The target was an HTH araC/xylS-type domain-containing protein from Pseudoalteromonas.

Target sequence: MLSLFKGVDSAAVLFIAKVDKVLNCLYSDASLSVSQLAKKVALSERQLHRKLTSVAAVTPNEYIRQYRLFQSLPMLRQGSSISQVSHEVGFNSPAYFSACFKKQFSMTPKQYVQSTSDTEG

Starting minibinder: MLKKELIEIMEILMALIWKITKLLVKLVEESSSGGSPSTKRLTAKLVKIWSKLRSAMKELMKVLKEIEKEEQ

All structures and binding effects described here came from computation, not from measurement.

The first round combined I7→Y and M10→Q in the binder's first helix with K48→V in its second, and predicted affinity was far lower. I7 had rested against target L73, F105, M107 and Y112, and M10 against target F70 and F105, while K48 had no steady partner. The variant could not be placed reliably, but a bulky ring and a polar amide may have suited that hydrophobic surface poorly.

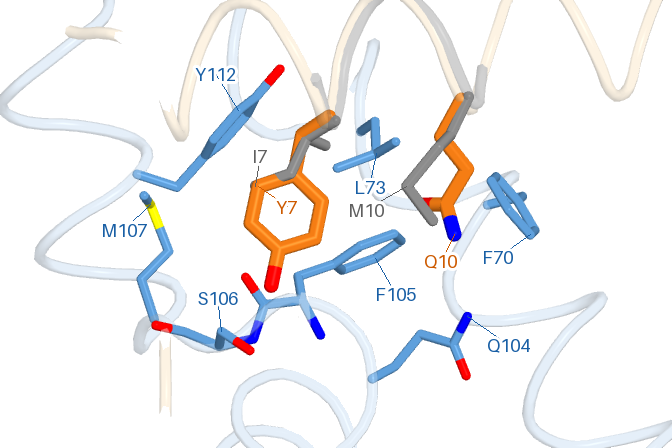
I7→Y and M10→Q laid onto the earlier pose near target F70, L73 and F105, with old side chains gray, new ones orange and target residues blue. Throughout, dashed lines are the polar contacts of just the one model drawn; some don't hold up in repeat predictions, and the text doesn't count them.

Round two, with K4→R, V25→A, R54→E and K65→M, gave a much poorer predicted binder. R4 kept the lysine's contacts with target S115 and T116 and added T119, but A25 only grazed target L14, where valine had packed. Binder positions 54 and 65 had been marginal, so the lost packing was the most visible cost.

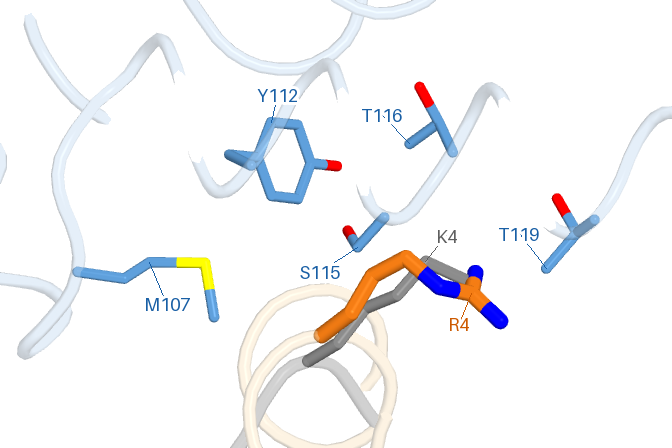
K4→R beside target S115, T116 and T119.

Next, I7→L, E11→R, R54→I and E68→M were computed to be strongly unfavorable, with no dependable binding mode. Binder E11, on the first helix, had formed a salt bridge with target R77, so arginine there probably traded attraction for repulsion. Methionine also could not reproduce the hydrogen bond from binder E68 to target S106.

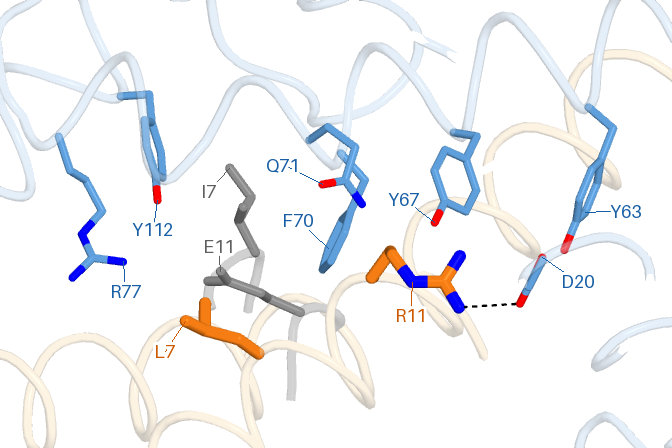
E11→R and I7→L with target F70, R77 and Y112.

With E11→L, W50→F and R54→W, predicted affinity was again far lower and the pose uncertain. Leucine could not pair with target R77, and phenylalanine offered less surface than W50, which had reached target A12, V13, I16 and V55 from the second helix. Either loss could have mattered.

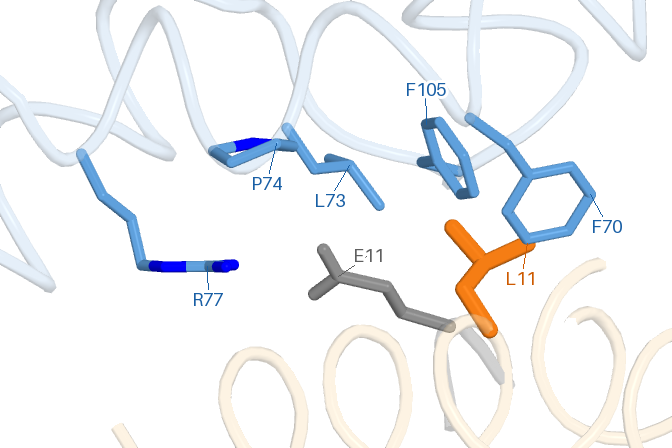
E11→L laid onto the earlier pose near target L73, P74 and R77.

Round five's I7→V, M57→V and L64→I were expected to hurt. V7 kept the isoleucine's partners, but on the second helix V57 nearly lost target F70 and I64 lost target F105. Binder M10 also came away from F70. The β-branched replacements seemed to lack the reach to cover these target rings.

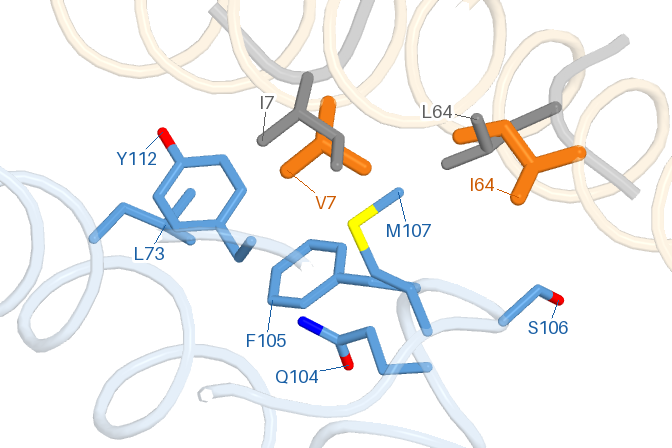
I7→V and L64→I around target L73, F105 and S106.

W18→Y, V47→I, K48→S and E68→K together left predicted affinity about level. Binder position 18 moved from target Y67 to D20, and I47 added target V8 and S10 to its contacts with D9 and V13. S48 stayed out of contact, while K68 gave up target S106. Gains and losses may have cancelled, and the starting design remained the incumbent.

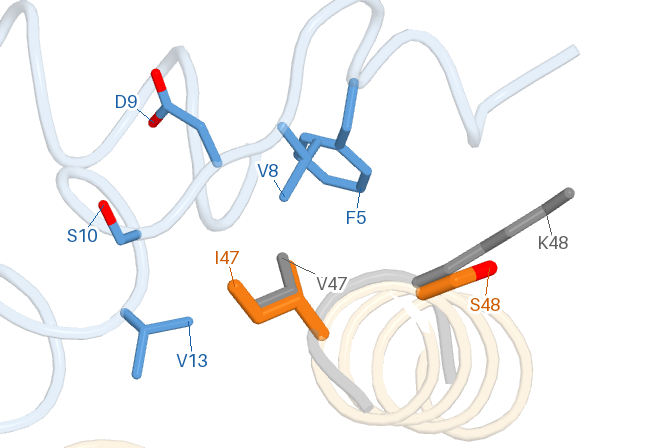
V47→I and K48→S near target V8, D9, S10 and V13.

Round seven brought K4→R, E11→I, L64→V and K65→N, a set computed to be very unfavorable. No trustworthy pose emerged. The binder had again lost its acidic partner for target R77, and valine shortened the side chain that had lain against target F105 and S106.

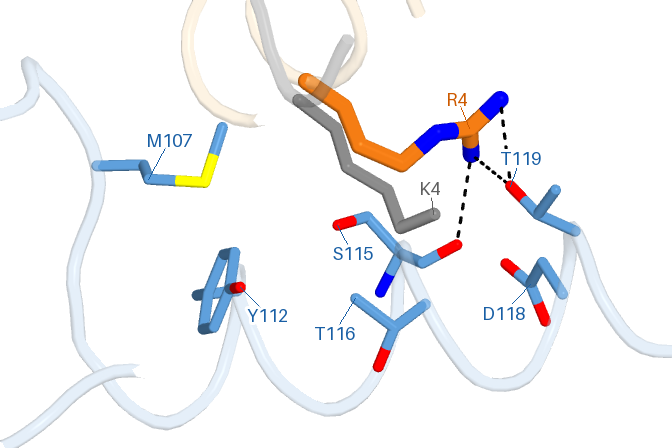
K4→R with target Y112, S115, T116 and T119.

The variant carrying E11→Q, K58→R and L64→F was a far poorer predicted binder. Q11 still lay against target L73 but had no salt bridge to R77. F64 retained target F105 and S106, and position 58 went from slight contact to none. Since glutamine kept glutamate's shape, the missing charge was a plausible cause, although binder V25 also slipped off target L14.

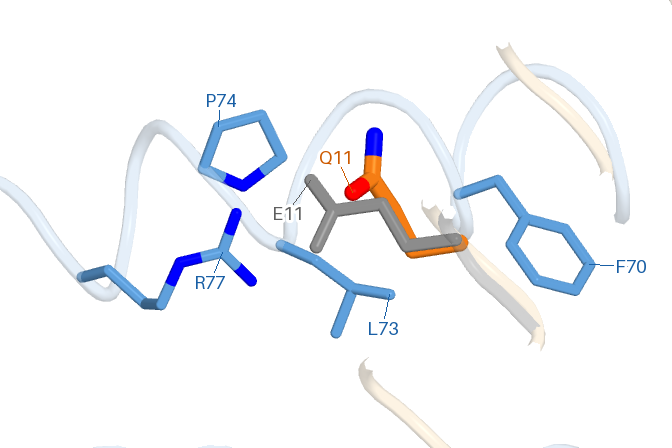
E11→Q beside target L73 and R77.

In round nine, K4→Y, E8→R and M14→F, all on the first helix, were computed to be favorable. Where lysine had met only target S115 and T116, Y4 spread across Y112, S115, T116, T119 and E120, hydrogen bonding to T116 and E120. F14 kept target F70 and added Y67, which binder W18 released. R8 exchanged a hydrogen bond to target Y112 for a salt bridge with E120, though it sat near the like charge of target R77. Broader aromatic packing probably contributed, and all three swaps passed into the new incumbent.

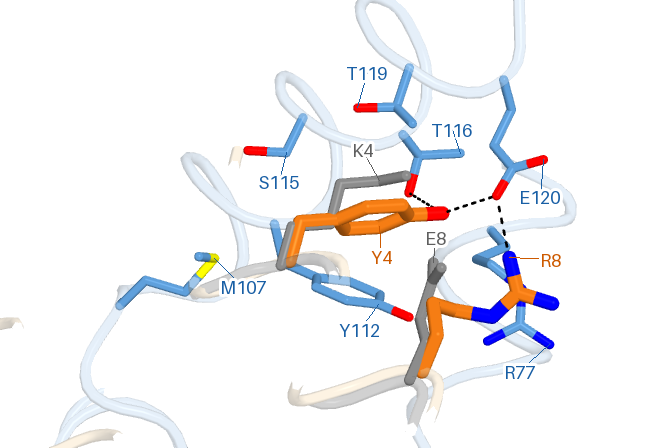
K4→Y and E8→R among target R77, Y112, T116 and E120.

M10→R, F14→R, L24→Y and V28→P were then expected to hurt badly, and the binder shifted on the target. R10 left target F70 and F105, and R14 abandoned target Y67 and F70 for a hydrogen bond to Q66. Y24 added target L14 to V13, but P28 lost target S10 and L14. Charges on an aromatic patch and a proline within a helix were both likely liabilities.

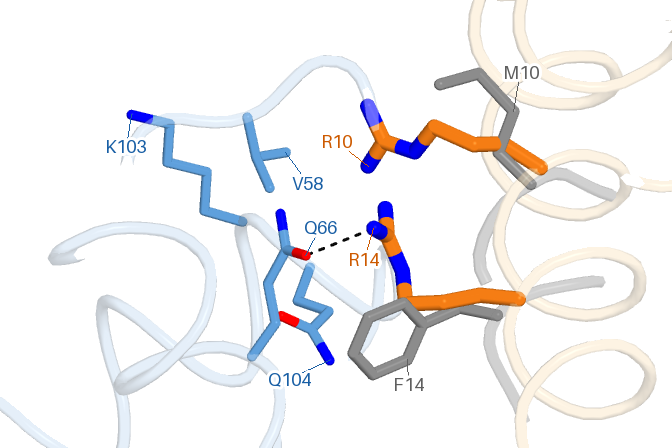
F14→R and M10→R near target Q66, K103 and Q104, with the old binder laid onto the new pose.

Predicted affinity was lower with K3→E, L24→F, A44→G and L64→M. E3 lost the lysine's hydrogen bond to the target S106 backbone and its packing against M107. M64 kept the leucine's partners, and position 44 touched nothing steadily. F24 reached beyond target V13 to S10 and L14, but binder V25 and V28 each lost packing there, so the ring may merely have displaced its neighbors.

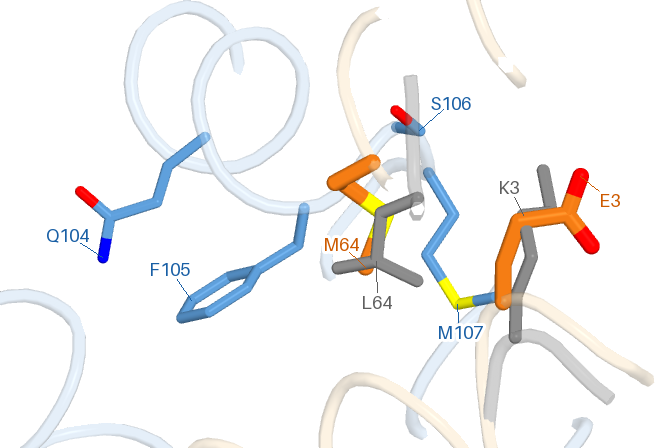
L64→M and K3→E beside target F105, S106 and M107.

Round twelve, comprising I7→V, L24→W and E68→S, also produced a poorer predicted binder. V7 no longer reached target M107. S68 kept a hydrogen bond to target S106 but lost the salt bridge that E68 made with target K102 in the incumbent. W24 gained target L14 while binder V25 and V28 lost contacts, echoing the phenylalanine.

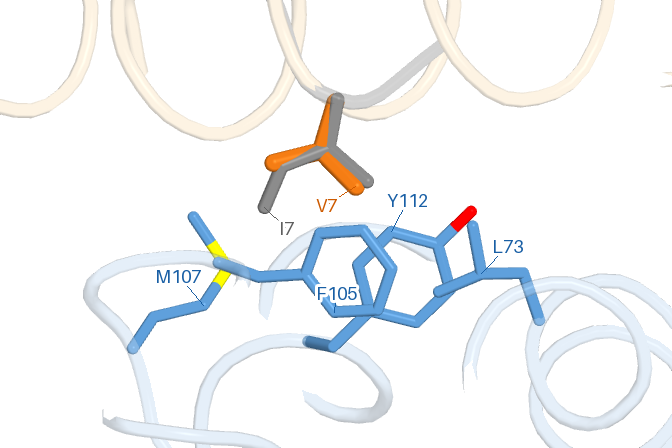
I7→V among target L73, F105, M107 and Y112.

Y4→L, E11→G, F14→V and E29→P were computed to be heavily unfavorable, and the binding mode was unresolved. These swaps stripped the binder of the tyrosine on target Y112 and T116, the acid facing target R77 and the ring on target Y67 and F70. Glycine and proline may also have destabilized the first helix.

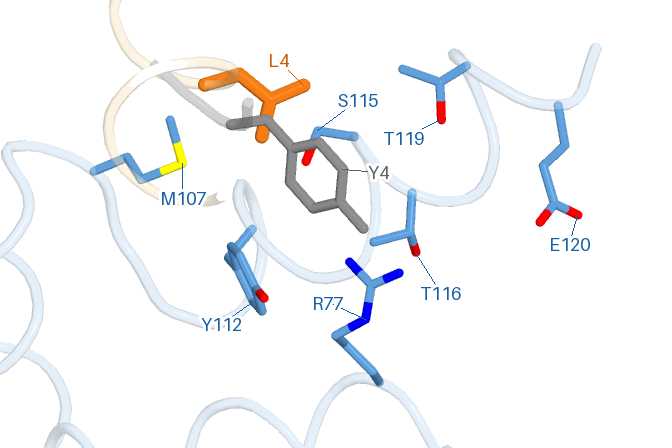
Y4→L with target Y112, S115, T116 and E120.

Round fourteen introduced W18→Q, T21→L and L23→E, with little change in predicted affinity. Q18 hydrogen bonded to target D20, where tryptophan had only packed. L21 extended from target A17 to V13 and I16, and position 23 stayed off the interface. The added contacts brought no clear gain, and the incumbent stood.

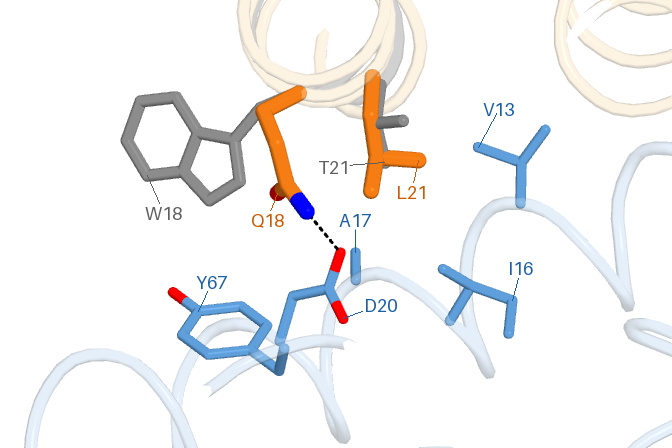
T21→L and W18→Q along target V13, I16, A17 and D20.

On the second helix, K58→R, K65→N and E68→F were expected to hurt substantially. Position 58 stayed peripheral, but N65 lost the hydrogen bond that the incumbent's K65 made to the target K103 backbone. F68 lost the polar links to target K102 and S106. This edge of the site seemed to reward long polar side chains.

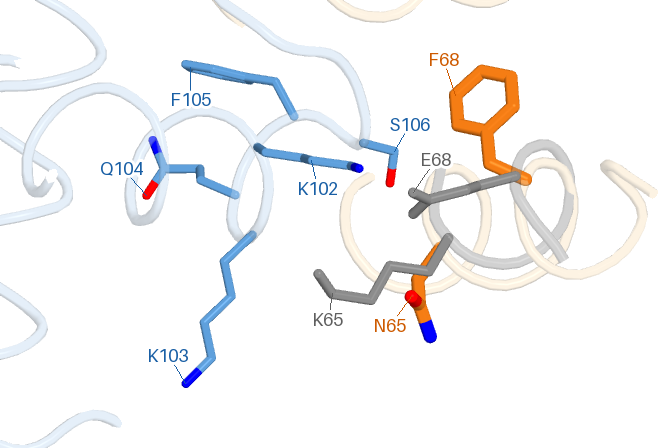
K65→N and E68→F near target K102, K103 and S106.

M1→S, K3→I, I7→V and K40→E yielded a much poorer predicted binder that could not be docked convincingly. Binder M1 had only brushed target T119, and K40 had no steady partner. The swaps at 3 and 7 could have loosened the hold around target S106 and M107, but the contacts did not explain so large a drop.

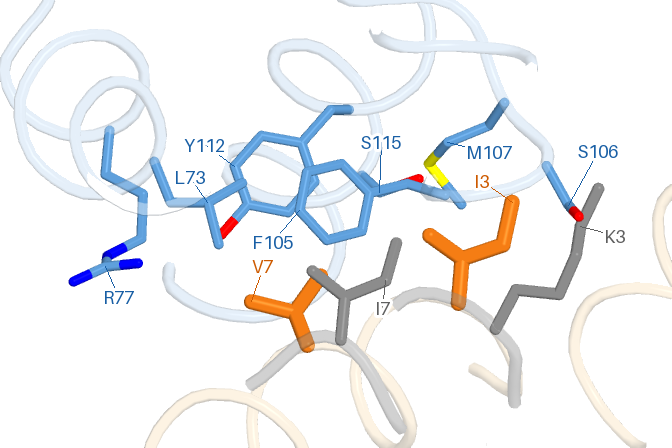
I7→V and K3→I laid onto the earlier pose near target F105, S106 and M107.

With I7→V, W18→Q, I20→V and W50→Y in round seventeen, predicted affinity was higher. Y50 kept target V13 and I16, exchanged A12 for A17, and hydrogen bonded to D20. Q18, replacing a tryptophan that leaned on target D20, bonded to both D20 and Y67. V7 lost target M107, and V20 made no steady contact. Since I7→V and W18→Q had appeared before without a net gain, Y50 or its pairing with Q18 around the target aspartate was a reasonable, unproven explanation. All four swaps entered the incumbent.

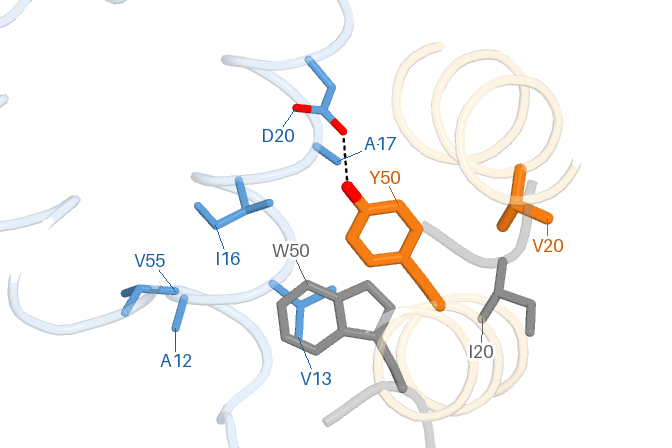
W50→Y and I20→V with target V13, I16, A17 and D20.

K3→M, V25→L and V47→T were computed to be roughly neutral and were not kept. M3 packed against target S106 instead of bonding to its backbone, and L25 added target K18 to A17 and K21. T47 lost target L14, and binder Y50 lost its bond to target D20, perhaps offsetting the new packing.

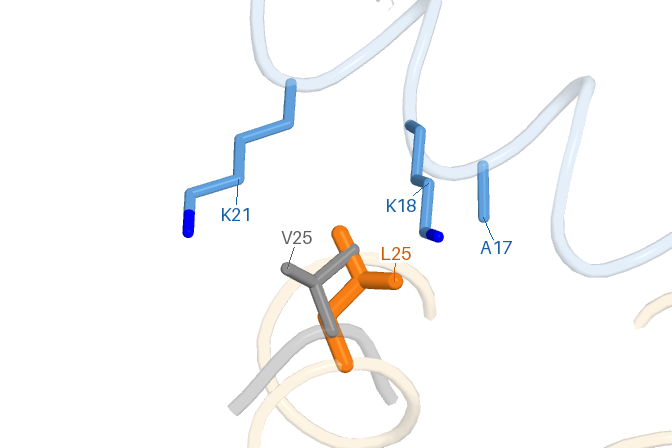
V25→L beside target A17, K18 and K21.

K3→I, K26→S, K45→R and K48→R likewise made little difference to predicted affinity. I3 traded the backbone hydrogen bond for packing on target S106 and M107, suggesting that the bond was replaceable. R48 newly reached target V8, while binder positions 26 and 45 stayed clear of the target. The incumbent was retained.

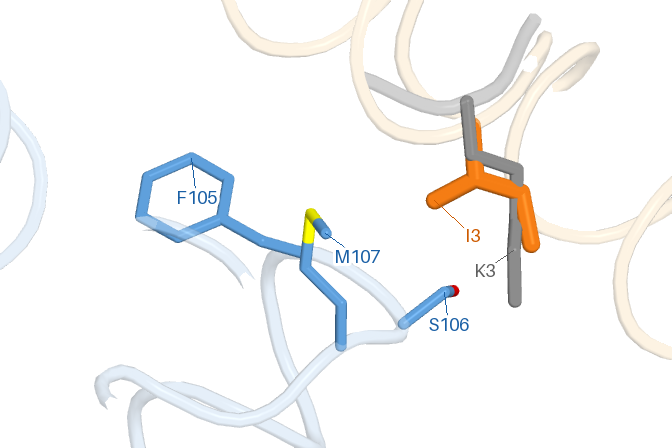
K3→I beside target F105, S106 and M107.

The best design overall was that of round seventeen, a better predicted binder than the start, with a confidently modelled interface. It carried K4→Y, I7→V, E8→R, M14→F, W18→Q, I20→V and W50→Y.

Final sequence: MLKYELVRIMEILFALIQKVTKLLVKLVEESSSGGSPSTKRLTAKLVKIYSKLRSAMKELMKVLKEIEKEEQ

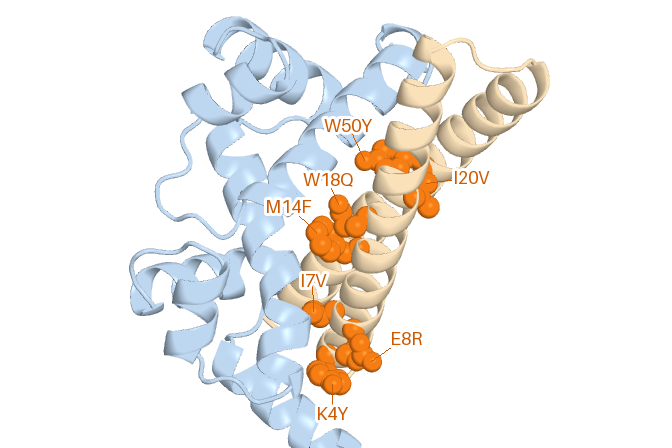
The final complex, with the target pale blue, the binder pale orange and side chains that differ from the start as orange spheres.

The predictions favored a binder that covered target Y67, F70, L73, F105 and Y112 with hydrophobic side chains: a compact aliphatic residue at 7, methionine at 10 and 57, phenylalanine at 14 and leucine at 64. They also favored tyrosine at binder position 4, against target Y112 and T116. Among polar contacts, the most consistent preference was glutamate at 11 facing target R77, as every variant lacking it fared far worse. In the best model, binder Q18, Y50 and R54 gathered around target D20, while binder K65 and E68 held the target's K103 backbone and S106.

Binder positions 3, 18, 47 and 48 tolerated some variety. The predictions argued against polar or charged residues at 10, arginine at 14, large rings at 24, replacing R54 or K65, and proline in the first helix. Because swaps always came in groups, each of these preferences remained an inference.